User: The target is an ACAD9/ACADV-like C-terminal domain-containing protein from a Verrucomicrobiota bacterium, possibly just one domain. Where does this antibody Fv sit on it?

Target: MPVQGDQLRGHARQLGHLIRRFNFAVNRALITYREPILDMQLVQERIANAAMDLFASTCVLSRLDGEIQFARRNGDAAAPDHSAANLFLRQSFRRIRGFLAGLTNNDDKSVLATADSCLVEPHS

Starting Fv: VH: EVQLVESGGGLVQPGGSLRLSCAASGFTSGFYSSHWVRQAPGKGLEWVASIISFIGLTSYADSVKGRFTISADTSKNTAYLQMNSLRAEDTAVYYCARSVFSPSSREFFRFYFDYWGQGTLVTVSS VL: DIQMTQSPSSLSASVGDRVTITCRASQSIGNALAWYQQKPGKAPKLLIYSASTLQSGVPSRFSGSRSGTDFTLTISSLQPEDFATYYCQQAGLLSTFGQGTKVEIK

Predicted starting complex, target first:
Amino acid sequence: MPVQGDQLRGHARQLGHLIRRFNFAVNRALITYREPILDMQLVQERIANAAMDLFASTCVLSRLDGEIQFARRNGDAAAPDHSAANLFLRQSFRRIRGFLAGLTNNDDKSVLATADSCLVEPHS
Amino acid sequence: EVQLVESGGGLVQPGGSLRLSCAASGFTSGFYSSHWVRQAPGKGLEWVASIISFIGLTSYADSVKGRFTISADTSKNTAYLQMNSLRAEDTAVYYCARSVFSPSSREFFRFYFDYWGQGTLVTVSS
Amino acid sequence: DIQMTQSPSSLSASVGDRVTITCRASQSIGNALAWYQQKPGKAPKLLIYSASTLQSGVPSRFSGSRSGTDFTLTISSLQPEDFATYYCQQAGLLSTFGQGTKVEIK
């Protein structure tokens, strides 16, 4: 089983990688969609959701680091159980990867066309 | 009390450089962006540059791209504008501004400047 | 680039008048529009964001509306403190401002 310090370092590396990937993916989306991106709500929602998960993960990781440092300074023999924070970070990182992958590779045109079809009143 | 304070303005010759600072105080920790907006004497507002906190995503107006660099030091709660190759048309009052992102907001790429500094004057003249 | 065409460039009005300022975007920007007030020697102040949402602390006589790419700031009953220059802003990543509208006392 990994020790909590090793999990902290692993999470920190993944978070840094995801921040870099976010910047690349957003810039690619801006080049691909240009100014019409302002009206592309499904793309904007993916960017916003990824950004919010990145921010939340940064806060969770910072709190986790602080709790580990506090336990070490006070000489506590047992590290606190951080299983909930570790689960959140894994799930958050998975969501971020999904949101970023969907910025340019998605079904938005088909989803919007289907929704428009459902909203058109039958004339028969 | 929330404050943004610009500094670093002054008189500079064409081709010169200046670095502006925007020190923030009274803000709670959060997801935000920092911006520079300038106003030439007797003229309207012109957006210059933006940076999204901790992510480091930047954008620039075409008029300054390649000459100006926005940066932020989140540990000092300060944003910077490095201005190189200055021209007479860069003469303006430079305001810093912030947009604070709500955790519930889904409006990425929408920057409403809800906080402004007092401005610092940059004069580019021979 | 998205251009914001603001009109009029100036207007004269009396206290109590209803004042309307318009801003037209060169292409669709959805609701990504804000209005600012600026008094001489001061920084701009946000009045309205998302085209029609009133910023906290702004008097209710200010309102904003959108019709397609046309945006309107309305002051229902002009007060002495409302004499200022007003700017619209398209709030995208590459932000742009209108040219401004100076509201003067008649």

Expert: It is modelled against a helical site, with VH over a hydrophobic patch including F22, I47, A51 and F55, and VL near E35, L38 and D39. All structures and binding effects here are computed and would need experiments to confirm them. Binder residues carry VH or VL, unprefixed residues are the target's, and numbering is sequential along each chain.

User: What does VH F31I/F108P with VL G30S do?

Expert: This variant is predicted to bind worse. VH F31 lay against A51, M52 and F55, VH F108 against F22, I47, A48 and A51, and the VL G30 backbone hydrogen-bonded to D39. The variant cannot be placed reliably, so its contacts are unknown.

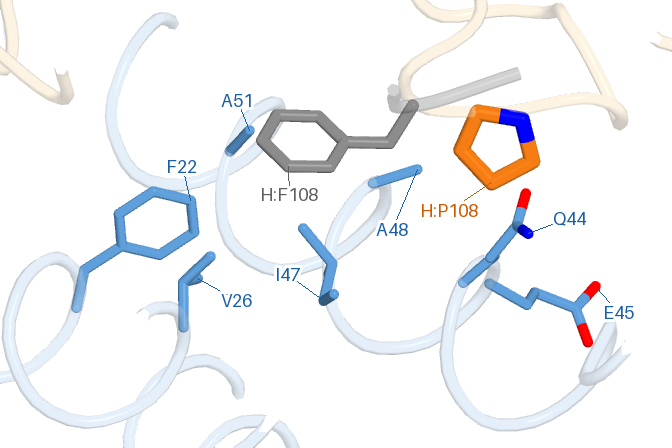
VH F108P near F22, I47 and A51, with the old side chain gray, the new one orange and target residues blue. Dashes in these pictures mark polar contacts in a single prediction; a bond that most other predictions lack is treated as absent in the text.

User: And VH S104G/E107S/R110Y?

Expert: It is predicted to be harmless, without displacing the baseline. VH Y110 trades arginine's hydrogen bond to the L38 backbone for a faint touch on Q44. VH G104 grazes M52, and VH 107 still has no steady partner.

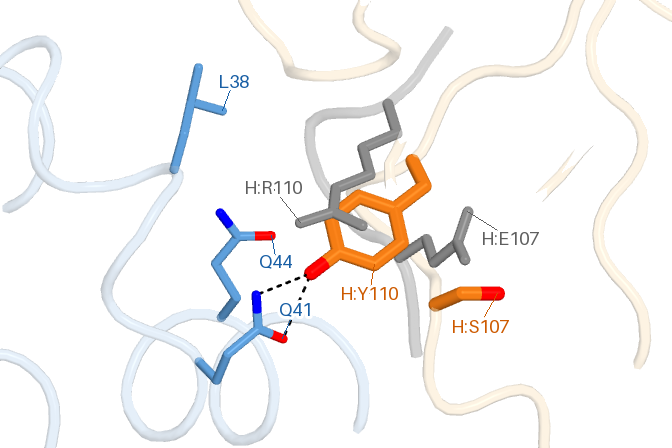
VH E107S/R110Y with L38, Q41 and Q44.

User: What about VH I52F/F108S/F109P?

Expert: These replacements are expected to hurt. They remove two interface rings, including VH F109, which covered V26, L30, I37 and I47, and enlarge VH I52, which had no stable contact. Proline might distort the loop, but no dependable pose is available to tell.

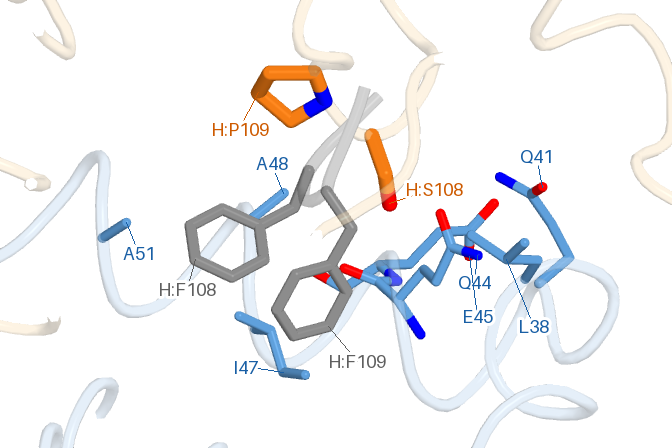
VH F108S/F109P laid onto the earlier pose, near Q44, I47 and A48.

User: How does VH G30W/I55H/R110S fare?

Expert: It is inferior by the score, and its placement is uncertain. VH G30 skimmed F55, VH I55 rested on F22, and VH R110 bonded to L38. Added bulk, a more polar side chain beside F22 or the missing arginine could each matter.

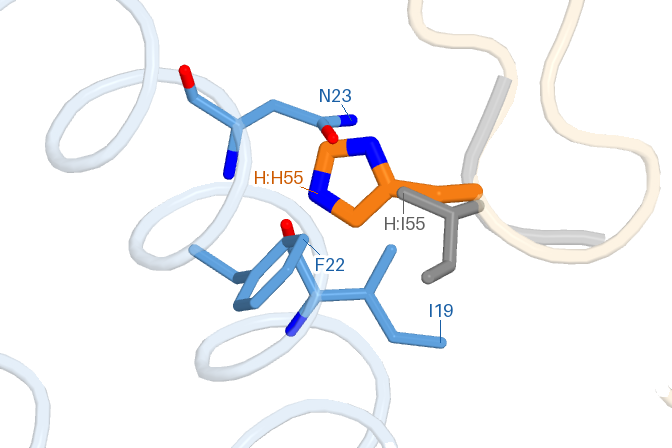
VH I55H laid onto the earlier pose, beside I19, F22 and N23.

User: What happens with VH F54Y and VL G92F?

Expert: The pair is predicted to bind better and becomes the baseline. VL G92 hardly reached L38, whereas phenylalanine settles against I37 and L38. VH Y54 keeps F55 and exchanges I19 and L54 for T58. Covering aliphatic side chains with a new ring plausibly helps, though neither replacement is tested alone.

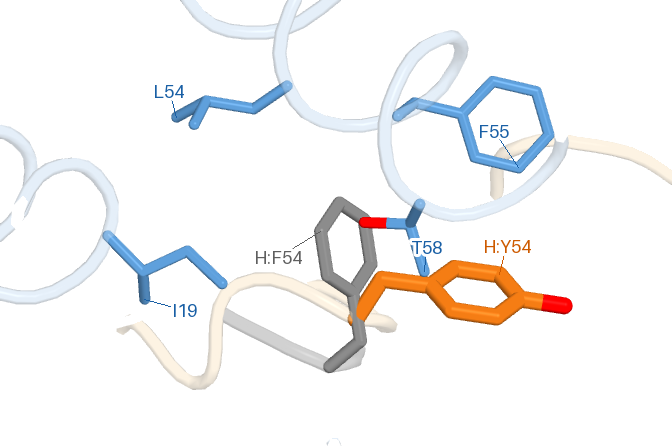
VH F54Y among I19, L54, F55 and T58.

User: And VH F31L/F108P?

Expert: Predicted binding is worse. VH L31 retains F55 but loses A51 and M52, while VH P108 meets Q44 and A48, giving up F22, I47 and A51. Both cover less of the hydrophobic patch, and proline also restricts the backbone.

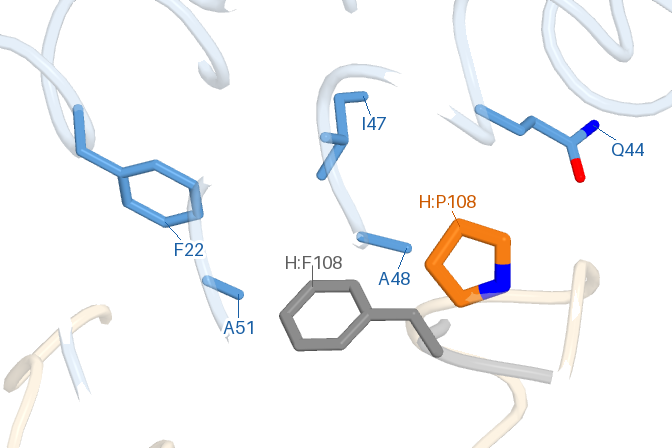
VH F108P with F22, Q44, I47, A48 and A51.

User: What does VH G30F/F108A do?

Expert: It is expected to hurt. A ring replaces the glycine bordering F55, and another disappears from beside I47 and A48. With no trustworthy pose, crowding cannot be distinguished from lost packing.

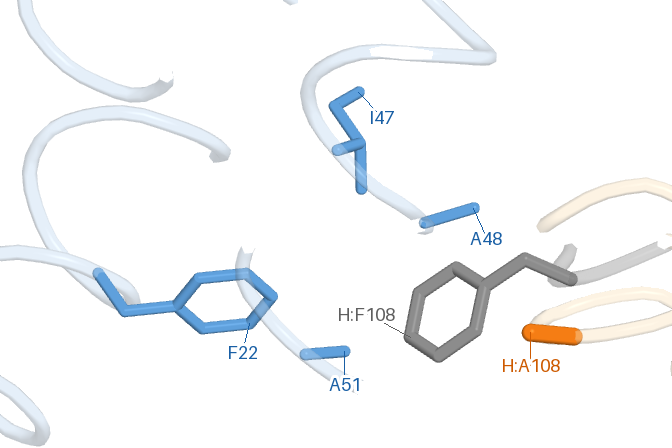
VH F108A near F22, I47, A48 and A51.

User: How about VH L57F with VL S28T?

Expert: The predicted effect is neutral, so the baseline stays. VH F57 extends leucine's V26 contact to F22 and N23, while VL T28 brushes L38 and D39 as serine did. The wider contact brings no evident gain.

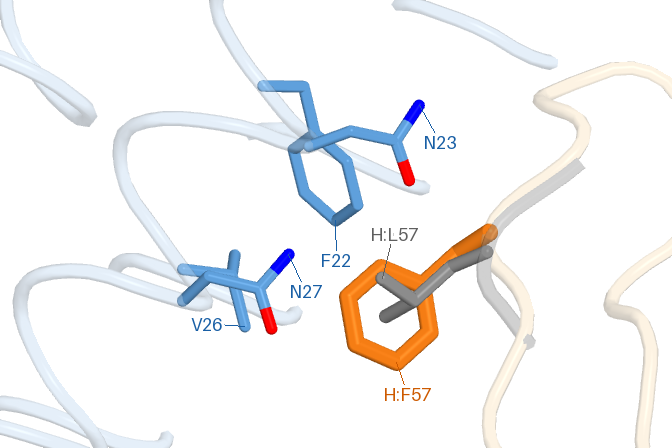
VH L57F beside F22, N23, V26 and N27.

User: And VH F108S alone?

Expert: It is predicted to be helpful and is carried forward. Serine gives up the ring's contacts with F22, I47, A48 and A51, but VH L57 picks up F22, VH F109 takes A51, and VL Q27 bonds to the E35 backbone. Perhaps the neighbors settle better with serine here. Earlier variants lacking this ring all carried other replacements, so they never showed that it was needed.

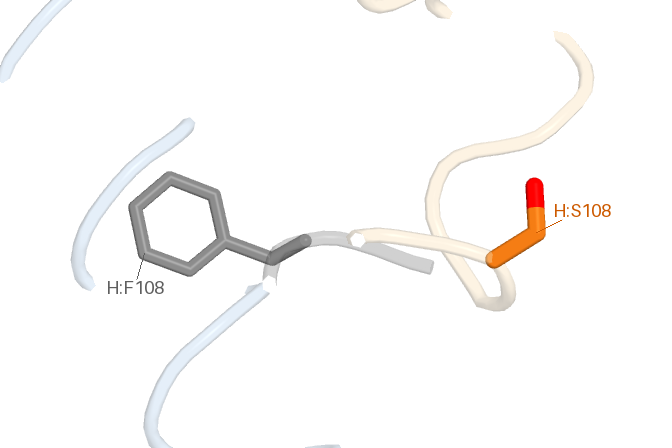
VH F108S, with the old binder laid onto the new pose and no target residue close enough to draw.

User: What about VH L57W?

Expert: This variant is superior by the score and becomes the baseline. Tryptophan keeps leucine's current contacts with F22, N23 and V26 and adds a hydrogen bond to N27. Its ring NH, which phenylalanine lacks, may suit this partly polar edge.

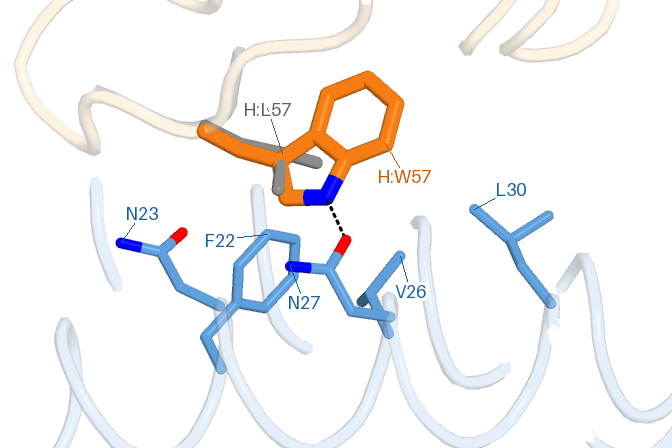
VH L57W with F22, N23, V26, N27 and L30.

User: And VL I29W?

Expert: It is predicted to bind worse. VL W29 keeps L38 and hydrogen-bonds to E35, and nearby VL residues gain contacts. However, VH F31 loses M52, VH F109 loses A48, and VL D1 loses its bond to E35. The bulk may shift the Fv at the expense of VH packing.

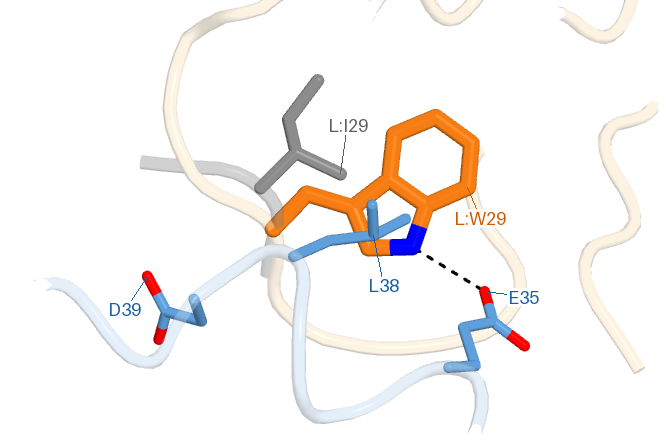
VL I29W near E35, L38 and D39.

User: What does VH S105G/R110I with VL F92N do?

Expert: It is expected to hurt greatly. VL F92 pressed against I37, L38 and Q44, whereas asparagine only skims the latter two. VH I110 loses the hydrogen bond that arginine makes to Q44 in the baseline, and VH G105 loses a slight touch on M52. Both packing and polar losses probably contribute.

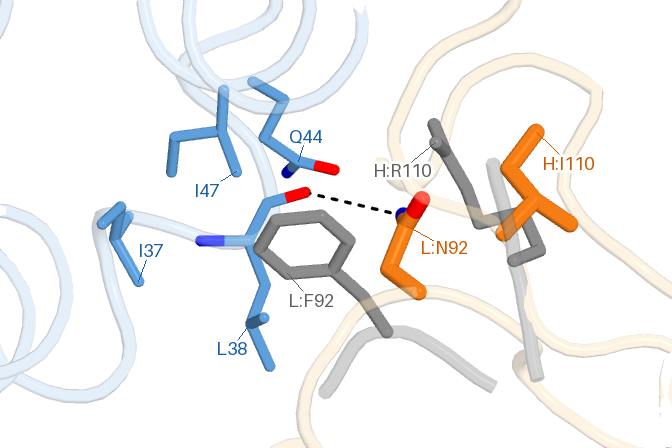
VL F92N and VH R110I with I37, L38, Q44 and I47.

User: How does VH G30N/Y54F/R110Y fare?

Expert: The combination is expected to help, making it the new baseline. VH N30 grazes F55 as glycine did, the restored VH F54 swaps T58 for L54, and VH Y110 preserves the Q44 hydrogen bond. The VL G30 backbone also regains D39. No single replacement can take the credit.

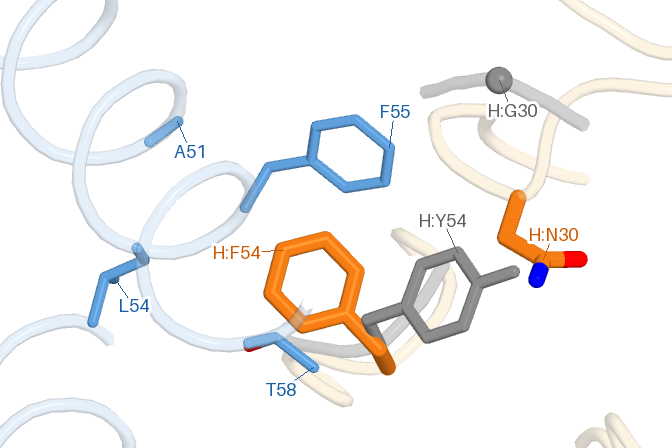
VH G30N/Y54F beside A51, L54, F55 and T58.

User: And VH I52M?

Expert: By the score, it is inferior. A marginal contact moves from F22 to A51, while VH F31 loses A51 and VL G30 loses its D39 bond. The longer methionine may disturb its neighbors' fit.

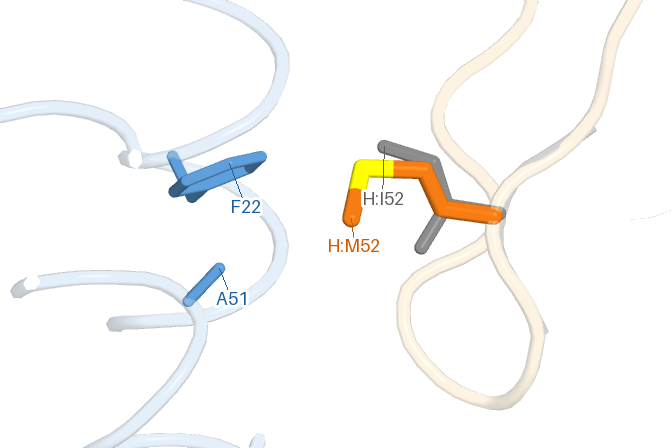
VH I52M with F22 and A51.

User: What about VH R106D?

Expert: It is predicted to be very harmful. Neither side chain holds a steady target contact, so direct contacts do not explain it. Elsewhere some contacts form, but VH F31 loses A51, VH I55 its N23 bond and VH F109 its hold on I47. Reversing the charge near acidic E45 may cause repulsion.

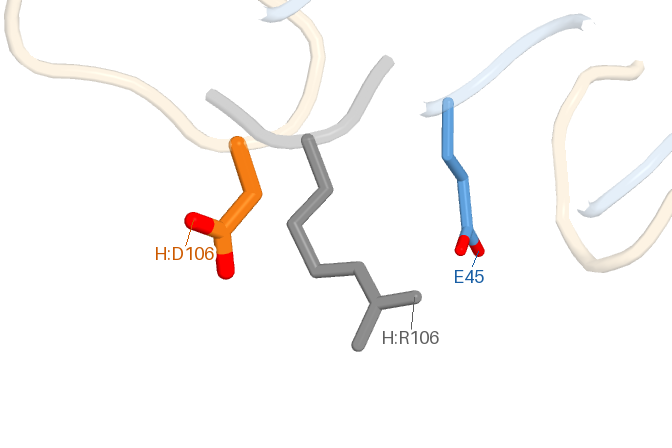
VH R106D near E45.

User: And VH F109V?

Expert: Predicted binding is about unchanged, and the baseline stands. Valine keeps I47 and A48 but does not reach A51, suggesting that a smaller hydrophobic side chain can serve here.

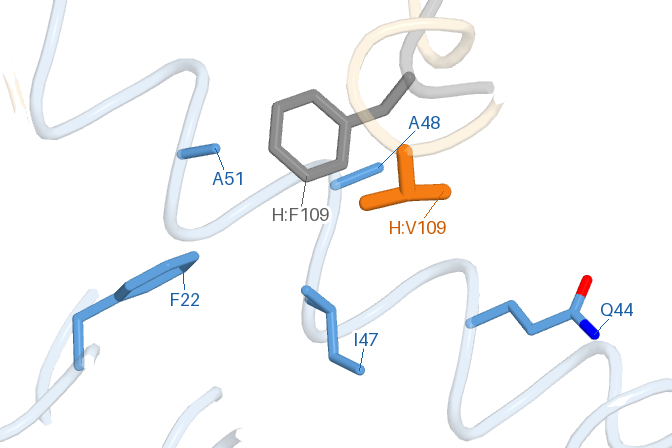
VH F109V among F22, Q44, I47, A48 and A51.

User: Which design is best overall, and what does this target want?

Expert: The best carries VH G30N/L57W/F108S/R110Y and VL G92F. It is predicted to bind far better than the start, with a confidently modelled interface.

Final Fv: VH: EVQLVESGGGLVQPGGSLRLSCAASGFTSNFYSSHWVRQAPGKGLEWVASIISFIGWTSYADSVKGRFTISADTSKNTAYLQMNSLRAEDTAVYYCARSVFSPSSRESFYFYFDYWGQGTLVTVSS VL: DIQMTQSPSSLSASVGDRVTITCRASQSIGNALAWYQQKPGKAPKLLIYSASTLQSGVPSRFSGSRSGTDFTLTISSLQPEDFATYYCQQAFLLSTFGQGTKVEIK

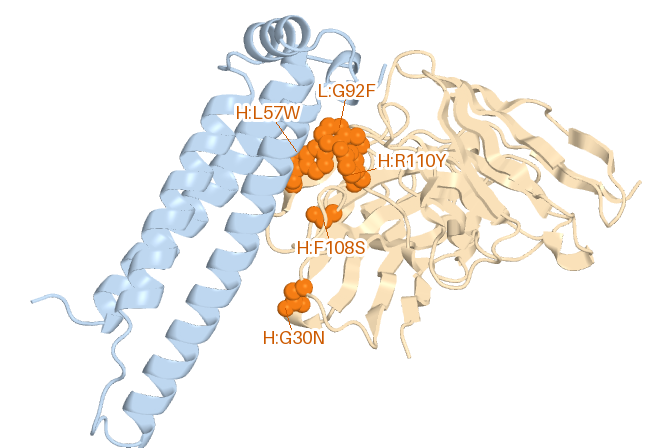
The final complex, with the target pale blue, the binder pale orange and side chains that differ from the start as orange spheres.

The predictions favor hydrophobic side chains at VH 31, 54, 55 and 109 over the patch formed by F22, I47, A48, A51, L54 and F55. At its edges they favor rings that can hydrogen-bond: VH W57 for N27, and VH Y110 for Q44, which arginine also reaches. VL F92 covers I37 and L38, while VL Q27, S28 and G30 bond to E35 and D39. Only VH S108 and W57 show their benefit as single replacements.

The predictions argue against aspartate at VH 106, tryptophan at VL 29 and methionine at VH 52. Less certainly, since these come only in combinations, they disfavor proline at VH 108 or 109, large rings at VH 30 and a small polar residue at VL 92.